The target was the manganese transport regulator MntR from Eubacteriales.

Target sequence: MKIYALGADYLEAVLVLQKKKGMVRSVDLARHMGFSKPSISHAVGVLKNGGFLTVDEDGYLHLTEDEREVAEKIYEKYIESQG

Starting nanobody, numbered sequentially along the chain: QVQLQESGGGSVQAGGSLTLSCAASGYDDSTKSIGWFRQAPGKENEGVAAITIRGGRTTYADSVKGRFTISRDNAKDTVYLRMNSLKPEDTAIYYCASYVIDPDTRLLYVYWGQGTQVTVSS

Co-folded model of the target and the binder:
């Protein structure tokens, strides 16, 4: 059995940007996180394949309802650690 | 520890059908979805379908929409991928994948098995 790990802060970042701007594309995510476009493209692909987000035909990212709840929990844990 | 066992692969003629099974065990509340990805020779991995553990929401790659159906039998801890109207382009090794999010580490873990070969001849 094989394993791969990705920072779940990508989901948090999509959530934050969605609340702030309403509509989020990969370029917005790259700028927000300070990561390269290839890194963002790879991460978005993994999240899409796992059903955590969808990418519409115009390239906008959409969290699913259940995954929004997960992203909010991750964000809350991050804020707690900043205390 | 998450354990994943794929089965159901084989050879079929174009237009045919196959159903893949993934026996999944050892997962808990942190497991958010189970799905399938595939790798054809000389190509990158392609996500195929996923189903969320909570709510049973399904997602599909555009290339398989309308032809493939993912489902989960909670009683058997098994995820199925029903593949209809198969095309030569569907030839690949199919991997069952489990997606686990740990809020404490802030990591998404993807676990996958050994894969099962699907071959579609014209």
């Amino acid at each position: 059995m094989k394993i791969y790990a990705l920072g779940a802060d990508y989901l948090e970042a999509v959530l934050v940007l969605q609340k702030k701007k309403g509509m989020v594309r990969s370029v917005d995510l790259a700028r927000h996180m300070g990561f390269s476009k290839p890194s963002i493209s790879h991460a978005v692909g993994v999240l899409k394949n796992g059903g955590f987000l969808t990418v519409d035909e115009d390239g906008y990212l959409h969290l699913t309802e259940d995954e929004r709840e997960v992203a909010e929990k991750i964000y809350e844990k991050y804020i707690e650690s900043q205390g | 520890q998450v354990q994943l066992q794929e089965s159901g692969g084989g050879s079929v003629q174009a237009g045919g059908s196959l159903t893949l099974s993934c026996a999944a065990s050892g997962y808990d509340d942190s497991t958010k979805s189970i799905g399938w990805f595939r790798q054809a020779p000389g190509k990158e991995n392609e996500g195929v379908a996923a189903i969320t553990i909570r709510g049973g929401r399904t997602t599909y790659a555009d290339s398989v929409k309308g032809r493939f159906t993912i489902s989960r039998d909670n009683a058997k801890d098994t995820v199925y991928l029903r593949m209809n109207s198969l095309k030569p382009e569907d030839t690949a090794i199919y991997y069952c994948a489990s997606y686990v999010i740990d809020p404490d580490t802030r990591l998404l873990y993807v676990y996958w098995g050994q894969g099962t070969q699907v071959t579609v001849s014209s």

All structures here were modelled, so every effect on binding is a prediction rather than a measurement.

## Round 1: Lys32His, Thr52Gln, Leu108Ile

Lys32His, Thr52Gln and Leu108Ile were evaluated together and helped predicted binding. In CDR1, His32 kept the lysine's packing against target Phe52 and added a hydrogen bond to target Glu67. In CDR2, Gln52 bonded to that same glutamate, which the shorter threonine had only grazed. In CDR3, Ile108 retained the backbone hydrogen bond to target Leu6, while its side chain stayed on Phe52 and shifted from Leu6 to Ala8.

Giving the acidic Glu67 two new partners plausibly helped, though the three changes could not be separated. All were carried into the running best.

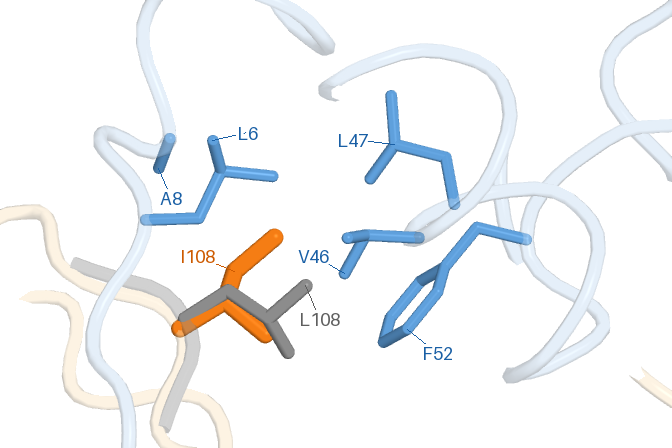
Leu108Ile beside target Leu6, Ala8 and Phe52, with the old side chain gray, the new one orange and the target's residues blue. Only one of the repeated predictions is pictured each time, with dashes for its possible hydrogen bonds; some don't hold up in repeat predictions, and the text doesn't count them.

## Round 2: Ala50Thr, Asp104Gly, Arg106Pro

For Ala50Thr, Asp104Gly and Arg106Pro, the predicted binding outlook was strongly negative. Thr50 in CDR2 gained some packing on target Gly50, but CDR3 gave up two salt bridges, from Asp104 to target Lys77 and from Arg106 to target Glu12. Pro106 held the backbone hydrogen bond to target Ala8 but lost the arginine's packing on Tyr78. The missing charge pairs seemed the likeliest cause, and the changes were dropped.

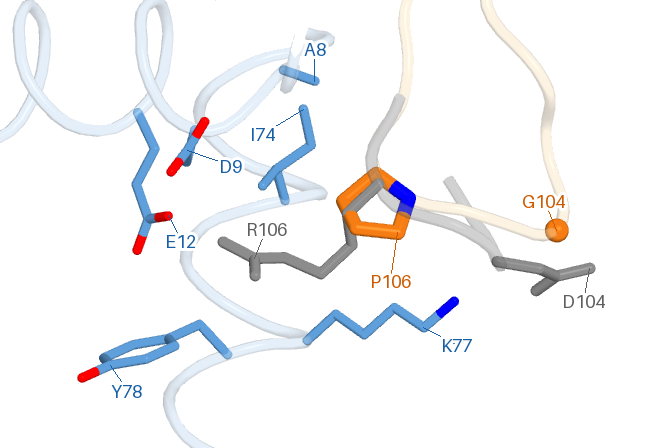
Arg106Pro and Asp104Gly near target Ala8, Glu12, Lys77 and Tyr78.

## Round 3: Tyr99Thr, Ile101Pro, Asp104Met

Tyr99Thr, Ile101Pro and Asp104Met brought a steep decline from the running best in computed affinity. No reliable pose emerged, leaving only the old contacts to reason from. In CDR3, Tyr99 had covered target Asn49, Gly50 and Phe52, and Ile101 had rested on Phe52 and Val70. Threonine offers much less surface than tyrosine, proline constrains the loop, and methionine cannot form Asp104's salt bridge. Any of these could have contributed.

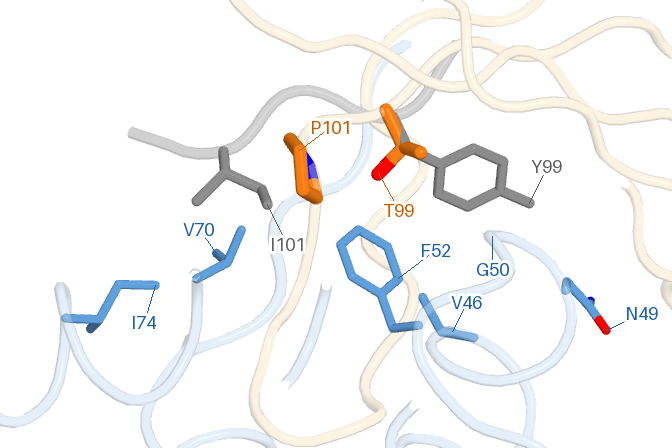
Tyr99Thr and Ile101Pro, laid onto the earlier design's pose, near target Asn49, Gly50, Phe52 and Val70.

## Round 4: Val110Ile

With Val110Ile introduced, predicted affinity held steady. This part of CDR3 ran along the target's N-terminal strand, and both residues packed on target Tyr4 and hydrogen-bonded to its backbone. The extra carbon reached target Val46, but the binder's Gly47 and Tyr99 lost their contacts with target Asn49, perhaps cancelling the gain. Valine stayed.

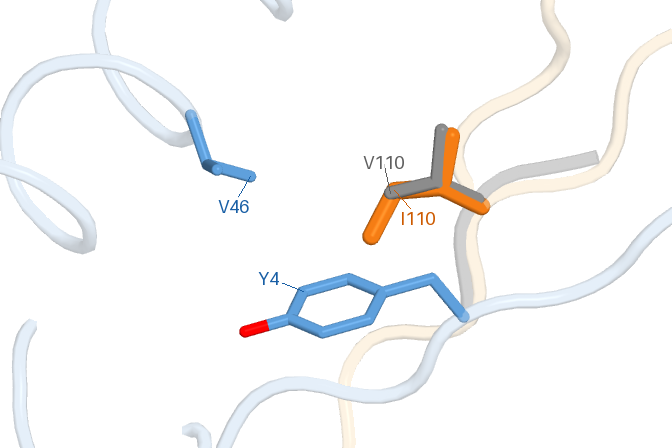
Val110Ile beside target Tyr4 and Val46.

## Round 5: Arg106Lys

Arg106Lys, tested alone, hurt predicted binding. Lysine preserved the positive charge and the backbone bond to target Ala8, yet it settled against target Ile74 and gave up both the Glu12 salt bridge and the packing on Tyr78. Charge alone was apparently insufficient. Arginine's longer reach and flat guanidinium group probably let it engage the acid and the ring at once, and it was retained.

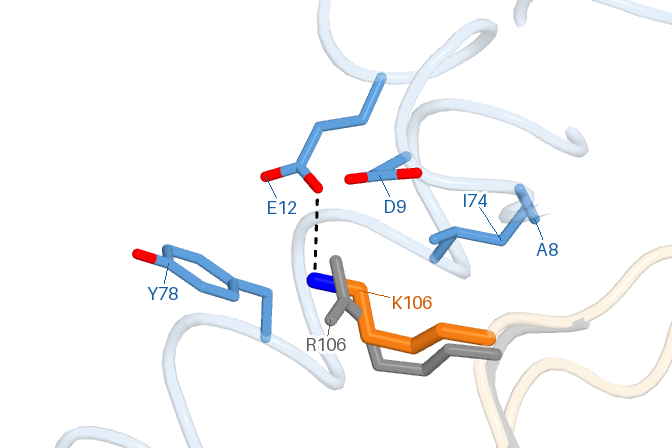
Arg106Lys among target Ala8, Glu12, Ile74 and Tyr78.

## Round 6: Gln52Ile, Ile108Trp

The modelled outlook for Gln52Ile with Ile108Trp was much poorer, and the complex could not be placed with confidence. Isoleucine at binder position 52 had no way to replace the glutamine's hydrogen bond to target Glu67. Tryptophan, meanwhile, put a large, rigid ring system where Ile108 had fitted against target Ala8 and Phe52. Either the lost bond or crowding could have been responsible, and neither change was kept.

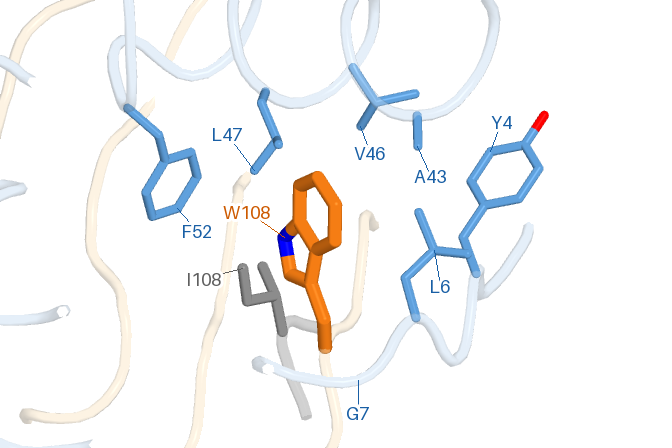
Ile108Trp near target Leu6, Val46, Leu47 and Phe52.

## Round 7: Ile108Asp

Ile108Asp left predicted affinity far below the running best. There was again no trustworthy pose, this time from a single change. Ile108 had lain in nonpolar surroundings, against target Ala8 and Phe52, where a carboxylate would have to shed water with little in return. That penalty probably also undermined the backbone pairing with target Leu6.

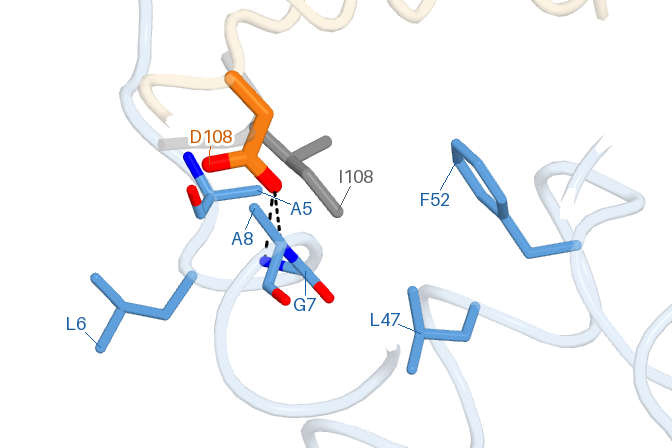
Ile108Asp near target Leu6, Ala8, Leu47 and Phe52.

## Round 8: Ile101Val, Val110Ser

When Ile101Val and Val110Ser were introduced, computed affinity fell. Val101 still packed on target Phe52 and Val70 and also touched Ile74. Ser110 kept the backbone bond to target Tyr4 but no longer packed against it, and the binder's nearby Trp112 lost contact with target Ile3.

A new salt bridge from binder Arg54 to target Glu69 did not make up the difference. Looser packing along the strand was the more suggestive explanation, though neither change was isolated. Both were discarded.

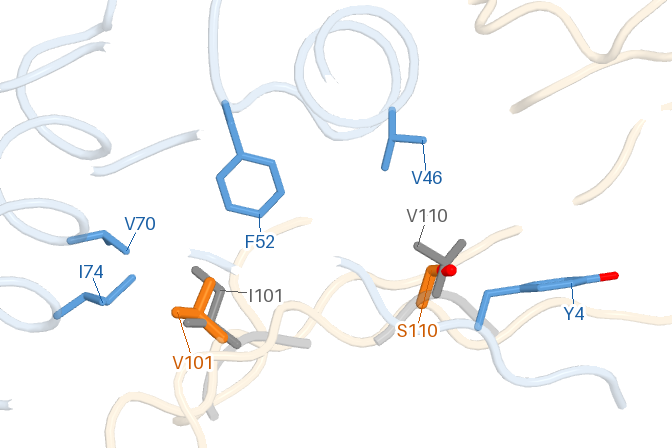
Ile101Val and Val110Ser with target Tyr4, Phe52, Val70 and Ile74.

## Round 9: Arg106Ala

Arg106Ala was evaluated by itself and severely hurt predicted binding. No dependable pose was found. A methyl group could supply neither the salt bridge to target Glu12 nor the packing on Tyr78. Lysine had cost less, suggesting that a long, basic side chain retained some value here, while arginine's particular contacts helped anchor the loop.

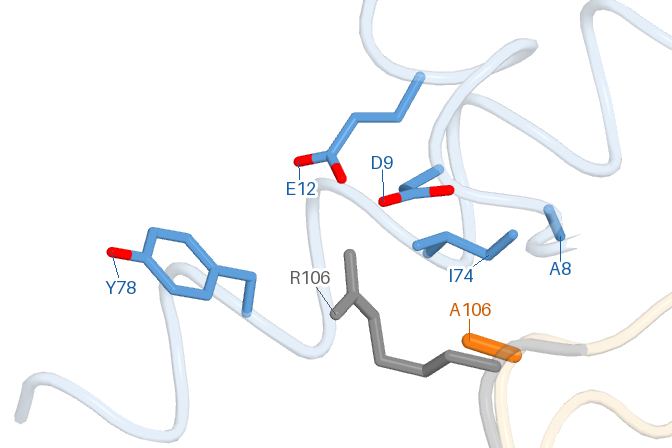
Arg106Ala near target Ala8, Glu12 and Tyr78.

## Round 10: His32Ser

For His32Ser, the predicted effect on binding was negative. Serine still touched target Phe52 but lost the histidine's packing and hydrogen bond with Glu67. The effect spread: binder Gln52 left Glu67 for the backbone of target Gly50, and binder Ile108 moved off Phe52 toward target Leu6 and Leu11. Histidine seemed to help organize this patch by spanning an aromatic residue and an acidic one, so it stayed.

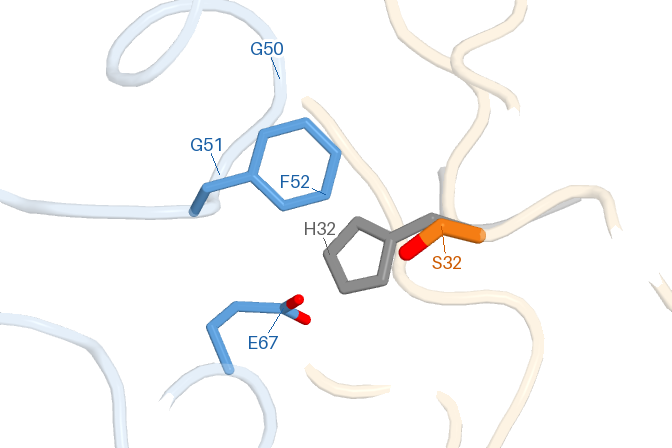
His32Ser beside target Gly50, Phe52 and Glu67.

## Round 11: Ile108Arg

Ile108Arg produced a large drop from the running best in modelled affinity. As with aspartate, no convincing pose remained. With both signs of charge faring badly, the simplest reading was that the site around target Ala8 and Phe52 needed a hydrophobic occupant. Arginine's length may have added to the difficulty.

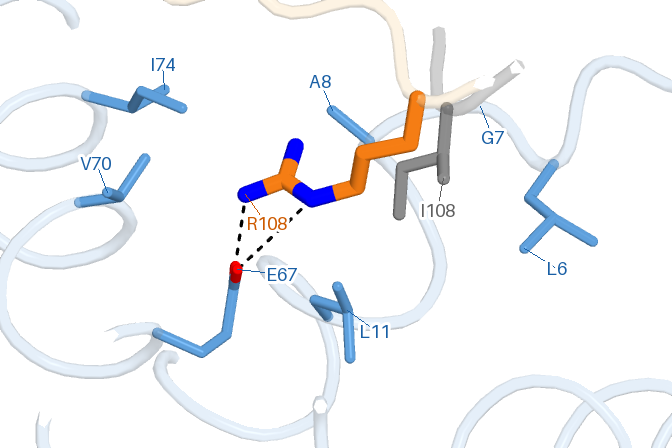
Ile108Arg near target Leu6, Ala8, Leu11 and Ile74.

## Round 12: Gln52Lys, Pro103Trp

With Gln52Lys and Pro103Trp in place, predicted affinity rose. Binder Lys52 replaced a hydrogen bond to target Glu67 with salt bridges to both Asp66 and Glu67. In CDR3, Pro103 had touched only target Lys77, whereas tryptophan spread across Val70, Lys73, Ile74 and Lys77. The binder's Arg106 also gained packing on Lys77.

Both changes made chemical sense: a cation faced two adjacent acids, and a ring covered a helix face of aliphatic residues and lysine stems. Their shares of the gain were unresolved, and both joined the running best.

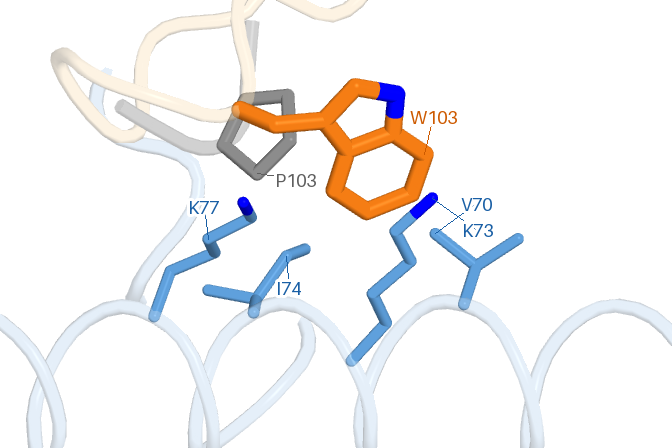
Pro103Trp against target Val70, Lys73, Ile74 and Lys77.

## Round 13: Arg57Thr, Thr59Glu, Val110Leu

Together, Arg57Thr, Thr59Glu and Val110Leu badly weakened predicted binding. Arg57 in CDR2 had formed a salt bridge with target Glu67, packed on Thr64 and bonded to the backbone of Gly51. Threonine made no lasting contact, and binder Lys52 also lost its bridge to target Asp66. Glu59 merely brushed the target, while Leu110 kept valine's contacts with Tyr4.

Removing a positive charge from CDR2 and adding a negative one probably spoiled its match to the acidic patch. None of the three was kept.

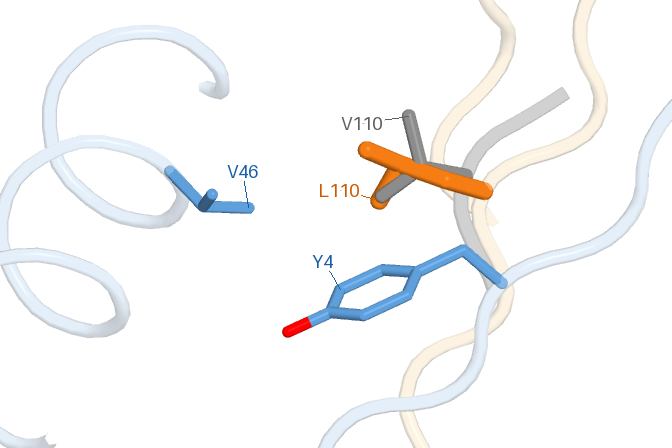
Val110Leu beside target Tyr4 and Val46.

## Round 14: Tyr99Ser, Arg106Ile, Ile108Phe

The computed outlook for Tyr99Ser, Arg106Ile and Ile108Phe was sharply negative, with no credible pose. The set removed the ring that had covered target Asn49, Gly50 and Phe52, eliminated the charge paired with Glu12, and added bulk beside Ala8. Since losing Arg106 had already been very costly by itself, the round said little about the other two changes.

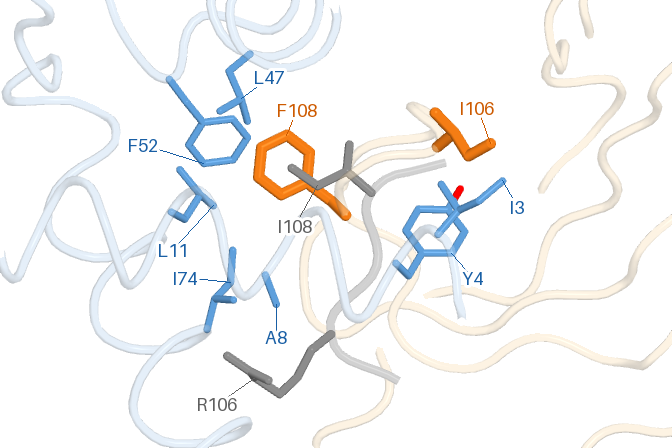
Ile108Phe and Arg106Ile near target Ala8, Leu11, Phe52 and Ile74.

## Round 15: Trp103Tyr

Trp103Tyr improved on the running best in predicted affinity. Tyrosine packed on the same target residues as tryptophan, namely Val70, Lys73, Ile74 and Lys77, so the contacts did not explain the gain. A smaller ring with a polar hydroxyl may have sat more comfortably between the lysines, but that was conjecture. Tyr103 was carried forward.

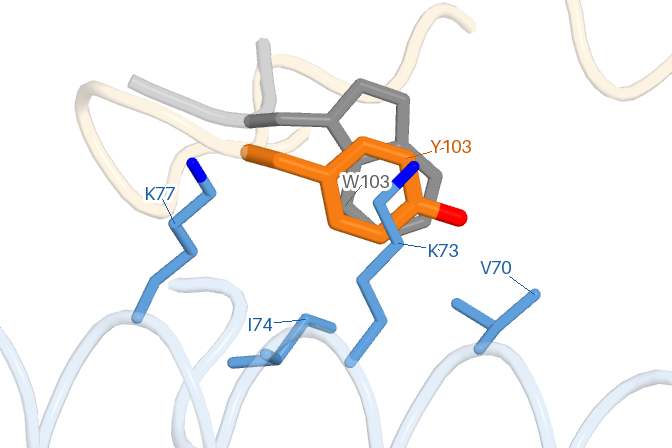
Trp103Tyr against target Val70, Lys73, Ile74 and Lys77.

## Round 16: Tyr109Leu

With Tyr109Leu introduced, modelled affinity was essentially unchanged. Leucine packed on target Ile3 and Ala5 in the N-terminal strand, just as tyrosine had. These nonpolar side chains apparently needed only a hydrophobic partner, with no requirement for a ring. The running best kept Tyr109.

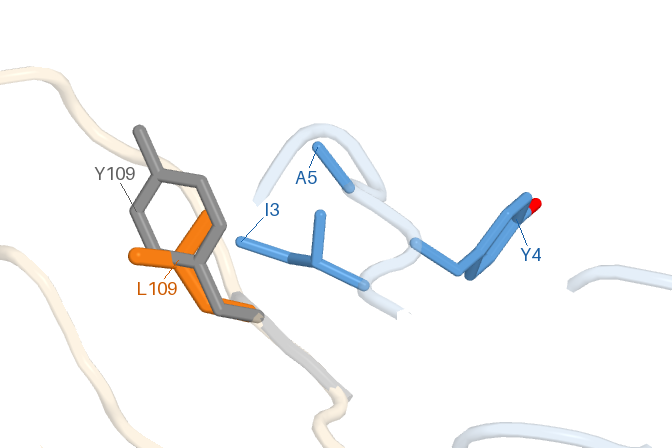
Tyr109Leu beside target Ile3 and Ala5.

## Round 17: Tyr103Trp, Asp104Tyr

Tyr103Trp and Asp104Tyr, evaluated as a pair, greatly hurt predicted binding. Tryptophan covered the same stretch of helix as before, but Tyr104 found no stable contact to replace the salt bridge with target Lys77. Binder Arg106 lost its packing on that lysine too. Returning to tryptophan undid an earlier gain, but the size of this fall suggested that losing Asp104 mattered as well. Both changes were dropped.

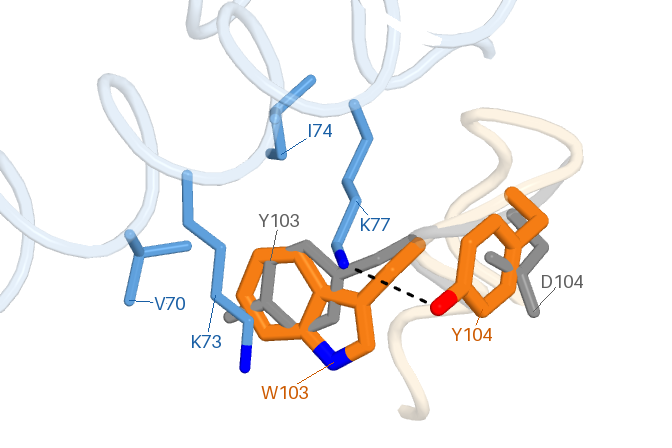
Tyr103Trp and Asp104Tyr near target Val70, Lys73, Ile74 and Lys77.

## Round 18: Tyr109Phe

Tyr109Phe neither helped nor hurt predicted binding. Phenylalanine maintained the packing on target Ile3 and Ala5, implying, as leucine had, that the tyrosine hydroxyl contributed little. Tyr109 remained.

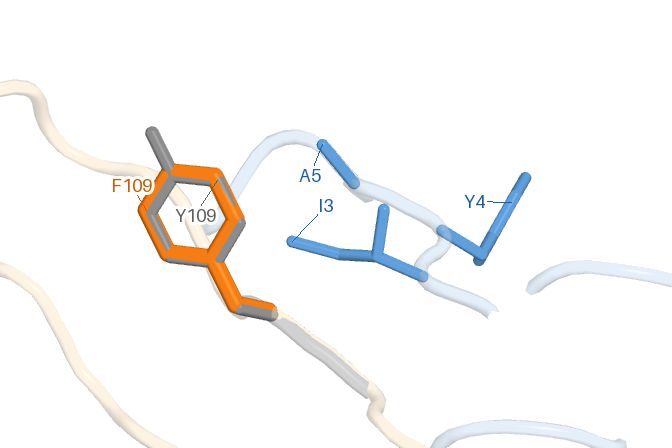
Tyr109Phe beside target Ile3 and Ala5.

## What the predictions favored

The best design overall came from round 15 and differed from the start by Lys32His, Thr52Lys, Pro103Tyr and Leu108Ile. Its predicted binding was far better than the starting nanobody's, and its interface was modelled with confidence.

Final sequence: QVQLQESGGGSVQAGGSLTLSCAASGYDDSTHSIGWFRQAPGKENEGVAAIKIRGGRTTYADSVKGRFTISRDNAKDTVYLRMNSLKPEDTAIYYCASYVIDYDTRLIYVYWGQGTQVTVSS

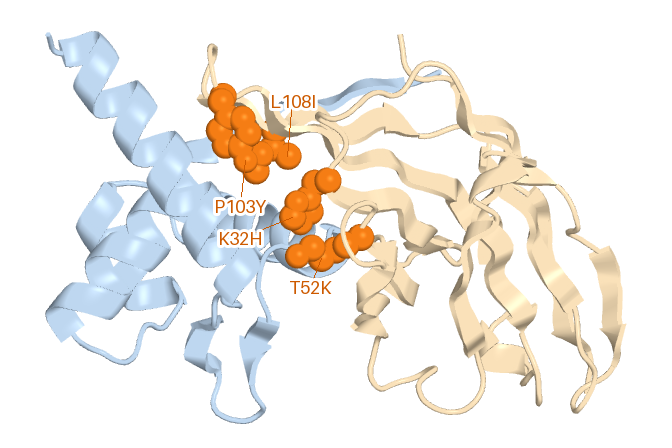
The whole final complex, with the target pale blue, the binder pale orange and the side chains that differ from the start as orange spheres.

The predictions favored a binder that paired its backbone with the target's N-terminal strand, through Ile108, Val110 and Trp112 bonding to target Leu6, Tyr4 and Lys2. Position 108 suited a branched aliphatic residue against target Ala8, Leu11 and Phe52. Position 109 accepted tyrosine, phenylalanine or leucine, and position 110 valine or isoleucine. Binder Tyr99 and Ile101 added hydrophobic cover around target Phe52, though neither was changed alone.

Along the target helix from Val70 to Lys77, the models favored an aromatic residue at binder position 103, with tyrosine ahead of tryptophan. Beside it, they favored Asp104 facing target Lys77 and specifically arginine at 106, reaching Glu12 and Tyr78. The acidic Asp66 and Glu67 of the target were best met by the binder's basic Lys52 and Arg57, with His32 linking Glu67 to Phe52.

The predictions argued most directly against charge at binder position 108, shortening Arg106 and replacing His32 with serine. Evidence from combined changes also cautioned against large rings at 108, small residues at 99, serine at 110, removing Asp104 and making CDR2 less positive.